# Tuning a minibinder against a Copia-like retrotransposon protein

The target is a retrotransposon Copia-like N-terminal domain-containing protein from the NPAAA clade: MTRNANAGAIAPPAPPPQDPSQIPENIYYVHPFDGPSSVSVSPVLTHSNYHDWARSMRRALGAKNKFDFVDGTIPVPIPFDPSYKAWSRCNMLVHSWIMNSVKESIAQSIIYLYYSF

The starting design is a 73-residue minibinder: MSSARLRRFSRIILFDPKDLDFLAYIKEKLREKGLSEEEIDRILEEVMEEIIRRLEEGDDNPYEAILERVRRL

Computed backbone of the complex, before any changes:
């Protein structure tokens, strides 16, 4: 497909790579007011409220455009990929928000499963 | 690569605490068998993926088949 003659100008040179987390429409964007403490779901996750808790957590992550980190939709970049740092920050935020939202015994089980002694 | 996938924490919201208890039990049993941490991580990821898949399909009882497989290791 060709552009019209007036719009046939050469595309400008590519800009230097940018930090993806600073581009508002980017999947790695983090709002300036968000941090490890900015999201929590109440009541916290217990053995008796998973379905209600999961719906609330899904809504909270969706409001921050971060649910795609949960369901595997966003692949983990390789460490040399330019987006790895941005991905890692988003992953750590989501981790913090979830850990703010579970009771301590469940937090301990999560730590056991995901980290070495 | 398996350790990185196990450390994708955010997937935890896909698991009922009962499933987390089951995974911790499986991890304990694998350690008791003397498997390396690398092999344990690989097996746990396979179990997590199976539970997620069955939850997406509406199946709520994967546990006995998984336990039987672990016992044979």
């Amino acid at each position: 497909m060709t552009r019209n003659a007036n719009a046939g100008a050469i595309a400008p040179p590519a800009p230097p790579p940018q930090d993806p987390s600073q581009i508002p429409e980017n999947i790695y964007y983090v709002h300036p007011f968000d941090g490890p403490s900015s999201v929590s779901v109440s009541p916290v996750l217990t053995h008796s409220n998973y379905h209600d808790w999961a719906r609330s957590m899904r809504r909270a992550l969706g409001a921050k455009n971060k649910f795609d980190f949960v369901d595997g939709t966003i692949p983990v970049p390789i460490p040399f990929d330019p987006s790895y740092k941005a991905w890692s920050r988003c992953n750590m935020l989501v981790h913090s928000w979830i850990m703010n939202s579970v009771k301590e015994s469940i937090a301990q089980s999560i730590i056991y499963l995901y980290y070495s002694f | 690569m398996s350790s990185a996938r196990l450390r994708r924490f955010s997937r935890i919201i896909l698991f009922d605490p009962k499933d987390l208890d089951f995974l911790a039990y499986i991890k304990e049993k694998l350690r008791e068998k003397g498997l390396s941490e690398e092999e344990i991580d690989r097996i746990l990821e396979e179990v997590m993926e199976e539970i997620i898949r069955r939850l997406e399909e509406g199946d709520d009882n994967p546990y006995e088949a998984i336990l039987e497989r672990v016992r044979r290791l």

The site is largely helical and hydrophobic. On the binder's first helix, F9, I12 and I13 meet a surface that includes target W53, M57, V70, H95, I98 and I110. The second helix runs from target H47 and Y50 toward Y112 and L113, and the third touches target Y114. All structures and outcomes here are computed predictions, untested by experiment.

## E37Q

What happens when the binder's third helix loses a negative charge? Predicted affinity hardly moves. The glutamate has no stable partner and the glutamine only grazes target S116, so the starting design stays.

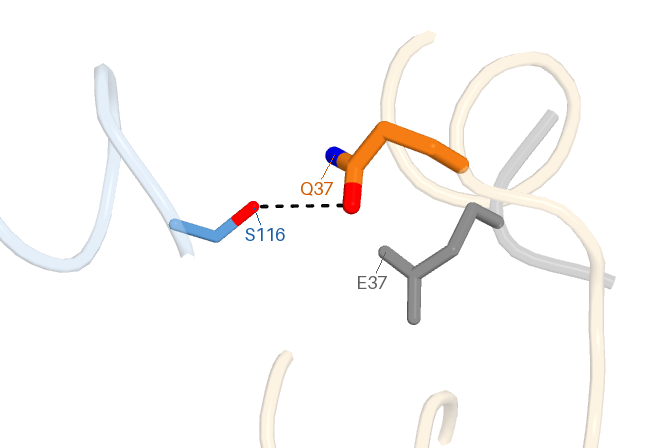
E37Q beside target S116, with the old side chain in gray, the new one in orange and target residues in blue. These views use one predicted model apiece and draw its polar contacts as dashes; a bond that most other predictions lack is treated as absent in the text.

## D16E

Does a longer acid in the loop after the first helix matter? Computed binding goes up, and D16E is carried forward. Both side chains rest against target Y50, while binder L6 gains a contact with target Y114. The local contacts do not explain the gain.

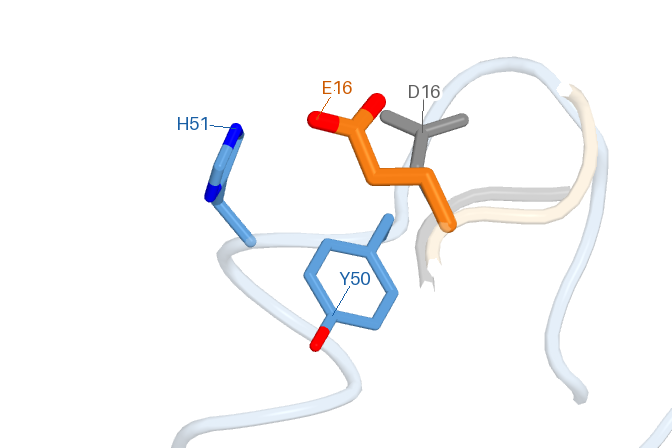
D16E with target Y50 and H51.

## E37Q on top of D16E

How does E37Q fare with D16E in place? Now it is expected to hurt, and it is dropped. The glutamine again only brushes target S116. Binder L6 loses target Y114, which may contribute, although other contacts form.

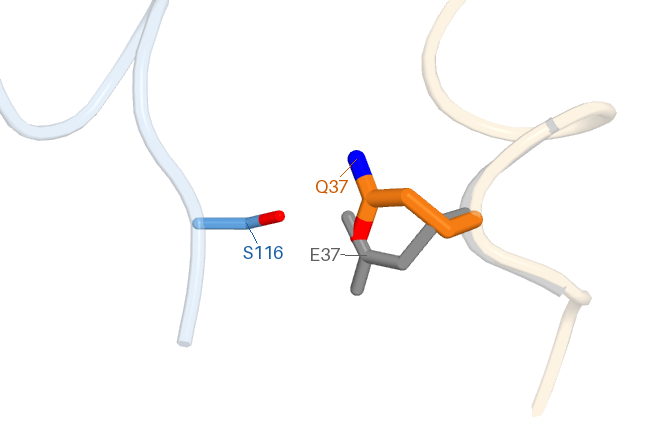
E37Q near target S116.

## I12V

What if binder position 12 is one carbon smaller? Predicted affinity falls, so isoleucine stays. Valine keeps target I110 and adds I98, which hardly suggests a penalty. Binder L6 again leaves target Y114, a possible indirect cost.

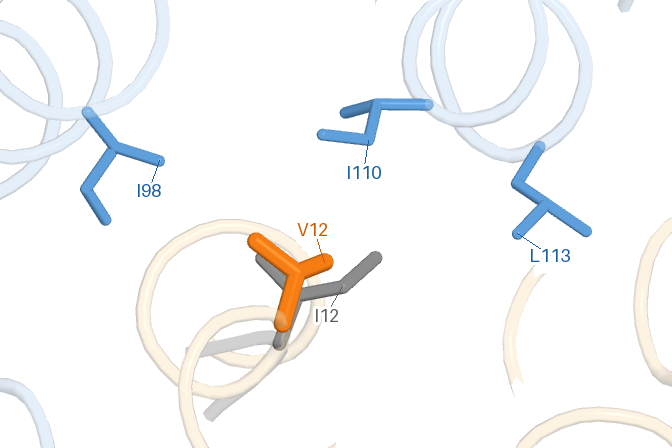
I12V among target I98, I110 and L113.

## K27L

Can leucine stand in for a lysine on the second helix? Computed binding is about the same, and the mutation is not kept. The hydrogen bond to the backbone of target Y112 disappears, but leucine lies against both Y112 and L113, perhaps an even trade.

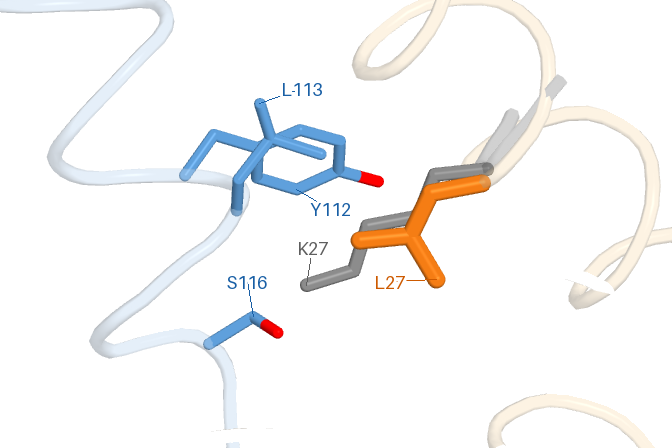
K27L with target Y112, L113 and S116.

## S3I/S10R/A24I/E28M

What do an arginine and three greasier side chains bring? Predicted affinity holds level, and none is adopted. Binder R10 hydrogen bonds to the backbone of target G72 and I74, and binder I24 spreads across target S109, Y112 and L113. However, E28M gives up a hydrogen bond to target Y112, and binder I3 finds no lasting partner. Gains and losses may cancel.

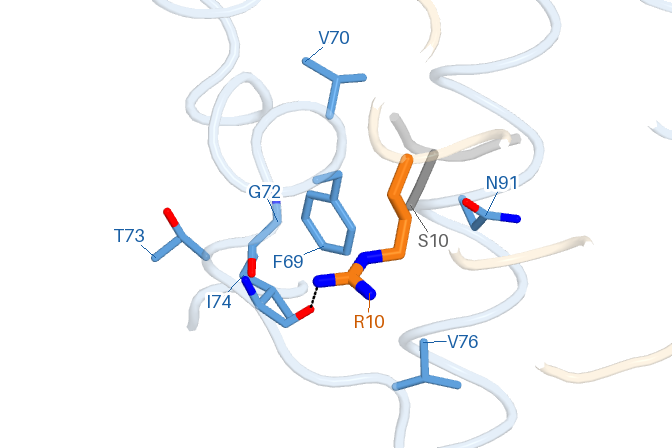
S10R with target residues including G72, I74 and V76.

## L14Y/F15V

What if binder position 14 gains a ring while position 15 loses one? Computed binding goes down sharply, and the pair is discarded. Both original residues only skim the target near Y50. The variant cannot be placed reliably, so its contacts offer no explanation.

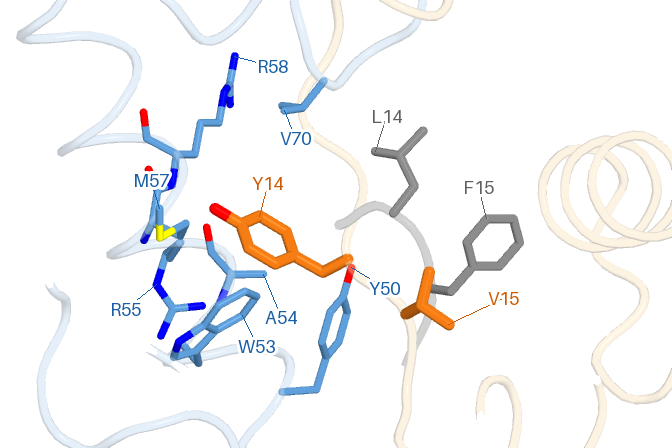
L14Y/F15V laid onto the earlier design's pose, near target Y50, W53, A54 and V70.

## F9M/I13M

How do two flexible methionines suit the first helix? They are expected to make little difference and are set aside. Binder M9 keeps target H95 and trades I98 for M92 and Y114. Binder M13 retains the isoleucine's contacts and adds target A54, F67 and I98. Lost packing by binder L6 and L20 may offset this wider reach.

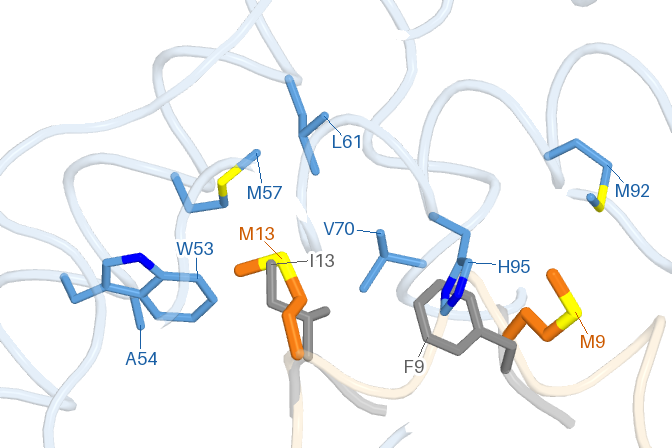
F9M/I13M with target residues including W53, M57, M92 and H95.

## I12V/I13M/A24V/E37Q

What happens when three familiar mutations join A24V? Predicted affinity rises, making this the best design so far. Binder V12 now reaches target I98 and Y114 as well as I110, and binder M13 again makes its broader hydrophobic contacts. Binder V24 extends from target Y112 to S109 and L113, while binder Q37 hydrogen bonds to target S116.

No single mutation can take the credit. I12V and E37Q each lower predicted affinity alone on the same background, so their effects seem to depend on their company.

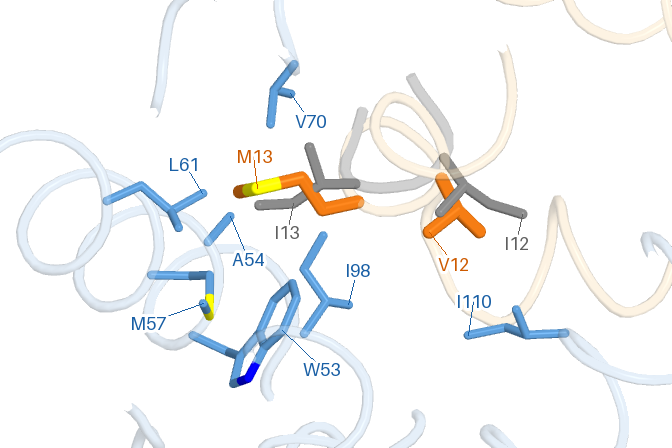
I12V and I13M with target residues including W53, M57, I98 and I110.

## R5E/R11Y/K27L/D41N

How does the binder respond when four charged residues change? Predicted affinity falls steeply, and the set is rejected. Binder E5 and Y11 make no lasting contact, and L27 loses the hydrogen bond to target Y112, though binder N41 reaches target F117. Binder R7 also leaves target W87. Since K27L alone is neutral on an earlier background, its lost bond is unlikely to be the whole story.

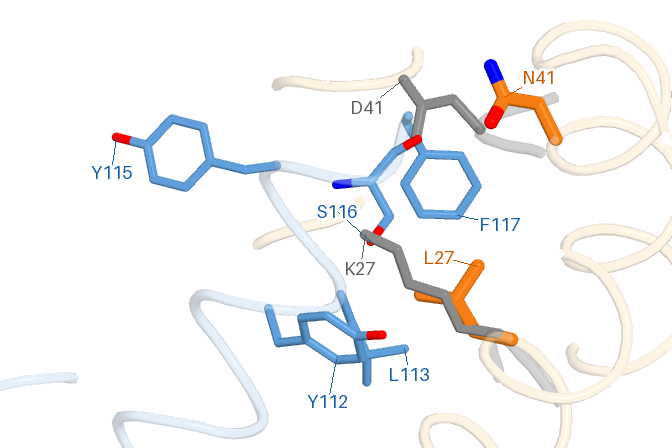
K27L and D41N with target Y112, L113, Y115, S116 and F117.

## R7I/F9M

What about pairing F9M with an isoleucine at position 7? Computed binding goes up, and both mutations join the best design so far. Binder I7 keeps the arginine's packing against target V76 and W87, a nonpolar patch that plausibly suits it, and adds a backbone hydrogen bond to target N91. Binder M9 adds packing with target M92 and Y115, plus backbone hydrogen bonds to N91 and H95. Together they may seat the start of the first helix more snugly.

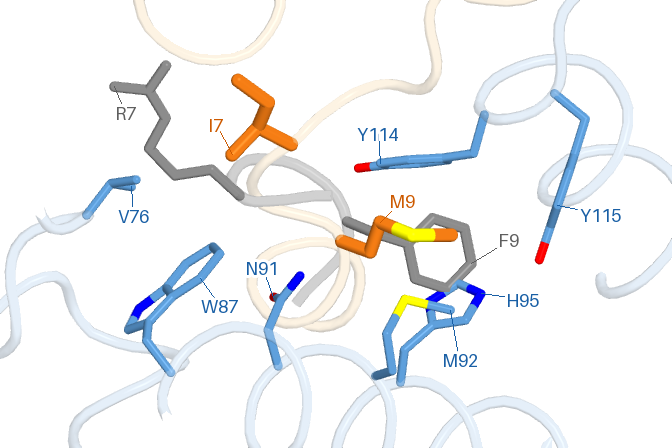
R7I/F9M with target residues including V76, W87, N91 and H95.

## S10L/L23F

Is there room for more hydrophobic bulk at binder positions 10 and 23? The pair is expected to hurt and is left behind. Binder F23 simply keeps the contact with target L113. Binder L10 packs against target F69 and V94 but cannot reproduce the serine's hydrogen bonds to target N91 and the F69 backbone. Binder I7 and M9 lose their bonds to target N91 too, suggesting a disrupted polar network.

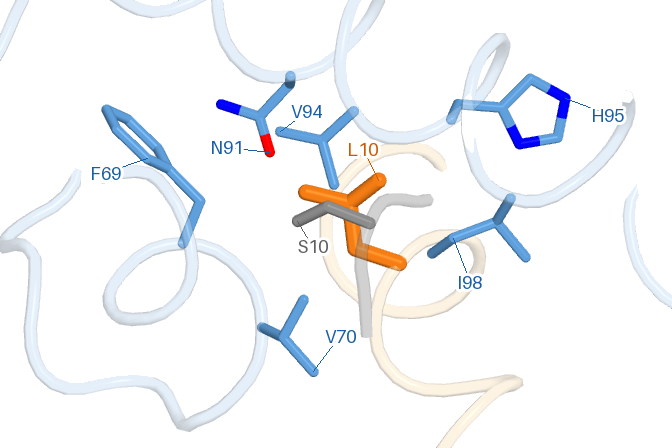
S10L with target residues including F69, N91, V94 and H95.

## R8L/L44Y

What do leucine at position 8 and tyrosine at position 44 do? Predicted affinity falls, and neither is retained. Binder residue 8 switches from target V76 to L113 and Y114, while binder residue 44 stays on target L113. Binder R5, L6 and I7 all lose or change partners, so the cost may lie in a rearranged loop.

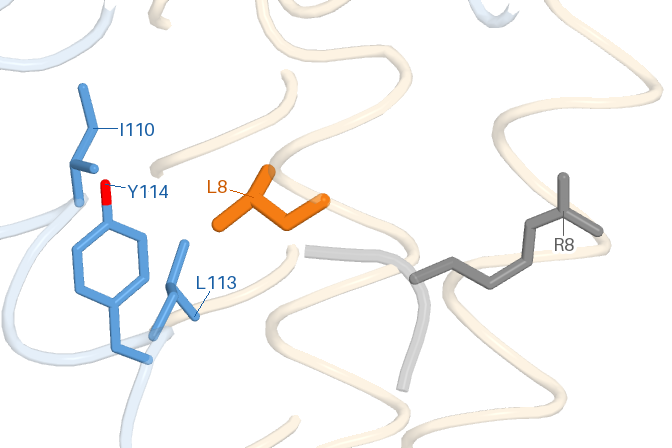
R8L with the old binder laid onto the new pose, near target I110, L113 and Y114.

## M9F/D21V/K27R/Q37E

What if two reversions accompany two changes on the second helix? Computed binding drops a long way, and the best design so far stands. The replaced residues hold contacts across the site, including binder M9 with target N91 and binder D21 with target H47. No dependable binding arrangement emerges, so the cause cannot be located.

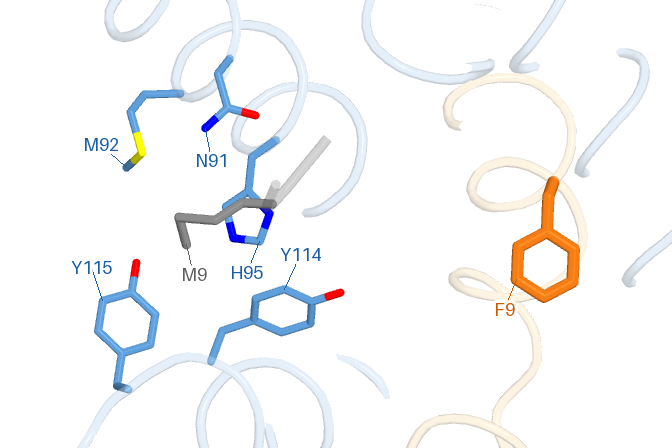
M9F laid onto the earlier design's pose, near target N91, M92, H95, Y114 and Y115.

## R5F/R11K

Are these two binder arginines replaceable? Predicted affinity falls, so both stay. Binder F5 preserves the contact with target Y115, but K11 loses the arginine's hydrogen bond to the backbone of target V70. Lysine keeps the charge, so reach and geometry may matter here. Binder L6 also slips off target Y114.

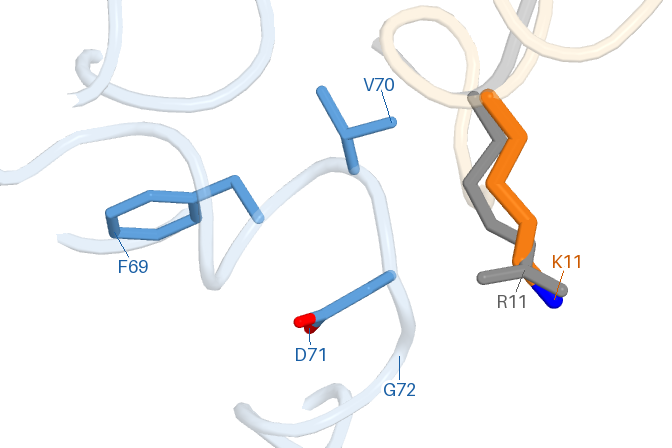
R11K with target F69, V70, D71 and G72.

## M9F/R11M/M13A/E28Y

How does a set that shrinks position 13 to alanine fare? Computed binding goes down, and the set is dropped. Binder A13 still touches target W53 and I98 but no longer reaches A54, M57, F67 or V70. The other mutations remove hydrogen bonds to target N91, H95, V70 and Y112. Either kind of loss could be responsible.

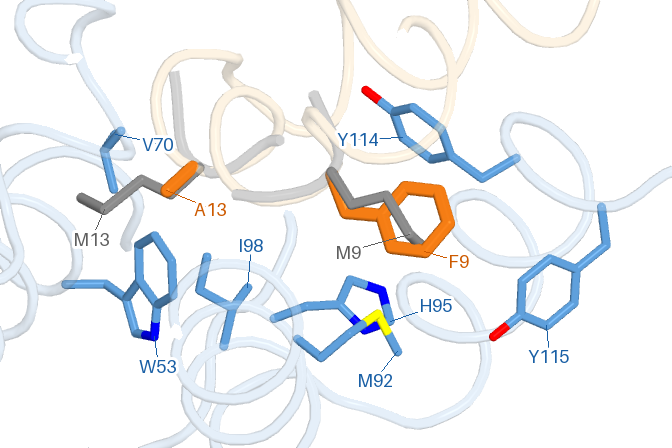
M9F and M13A with target residues including W53, V70, H95 and I98.

## V12L/K27W

What comes of enlarging binder positions 12 and 27? The change is expected to hurt and is not kept. Binder L12 leaves target I98 and I110, lying against L113 and Y114, and binder W27 lacks the lysine's hydrogen bonds to the backbone of target Y112 and Y115. The binder shifts on the target, possibly to accommodate the bulk.

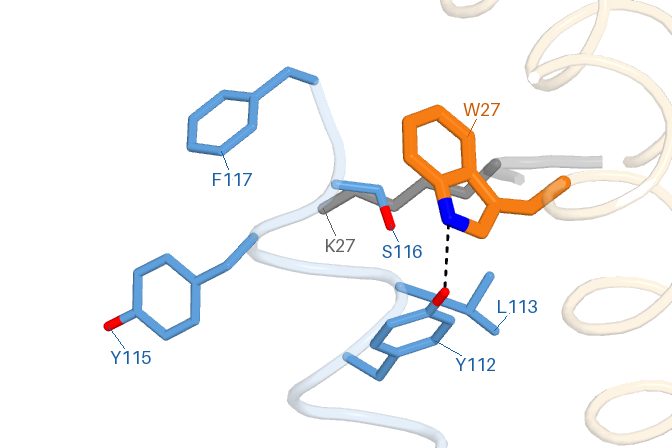
K27W with target residues including Y112, Y115 and S116.

## L20Q/K27L

What if the second helix becomes more polar at position 20 and less so at 27? Predicted affinity falls heavily, and the pair is rejected. Binder Q20 still meets target I110, but an amide is probably a poor match for that nonpolar side chain. Binder L27 loses the lysine's hydrogen bonds, the binder moves, and its I7 loses the bond to target N91. The two mutations' effects cannot be separated here.

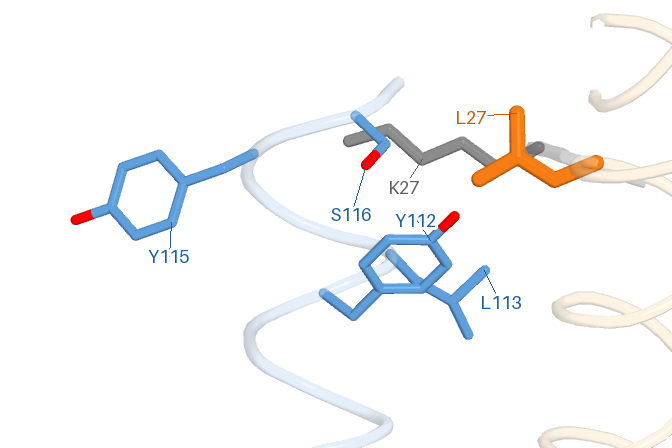
K27L beside target Y112, L113, Y115 and S116.

## R7I/F9M/I12V/I13M/D16E/A24V/E37Q

The best design overall carries these seven mutations: MSSARLIRMSRVMLFEPKDLDFLVYIKEKLREKGLSQEEIDRILEEVMEEIIRRLEEGDDNPYEAILERVRRL

Its predicted affinity is far above that of the starting design, and its interface is modelled with confidence.

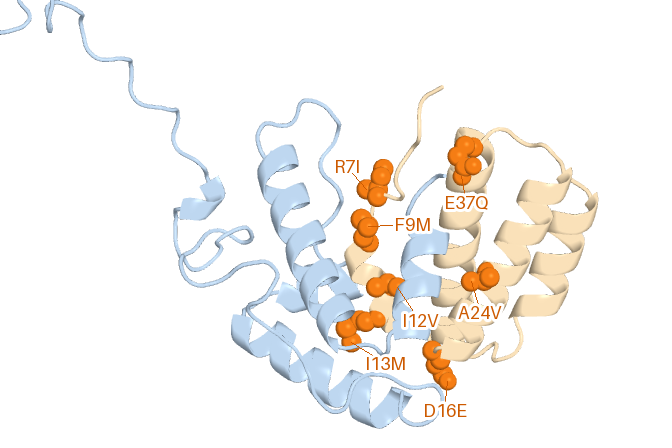
The final complex, with the target in pale blue, the binder in pale orange and side chains that differ from the start as orange spheres.

## What this target wants from a binder

The predictions favor aliphatic and flexible hydrophobic side chains in and just before the first helix. Binder M13 sits among target W53, M57, F67 and V70, binder V12 against target I98 and I110, binder M9 by target M92 and H95, and binder I7 on target V76 and W87. On the second helix, P17 meets target Y50, L20 meets target I110 and V24 covers target Y112 and L113. Of the retained mutations, only D16E, beside target Y50, shows a predicted benefit alone; the rest are supported as groups.

Around this core, the predictions favor polar side chains that hydrogen bond to the target: binder S10 to target N91 and F69, binder R11 to target V70, and binder D21 to target H47. Lysine looks the safest choice at binder position 27, although leucine is tolerated on an earlier background.

Designs with lower computed binding suggest avoiding extra bulk at binder positions 12 and 27 together, leucine at 8 or 10, alanine at 13, glutamine at 20 and the L14Y/F15V pair. Each warning comes from combined mutations, so it applies most firmly in that company.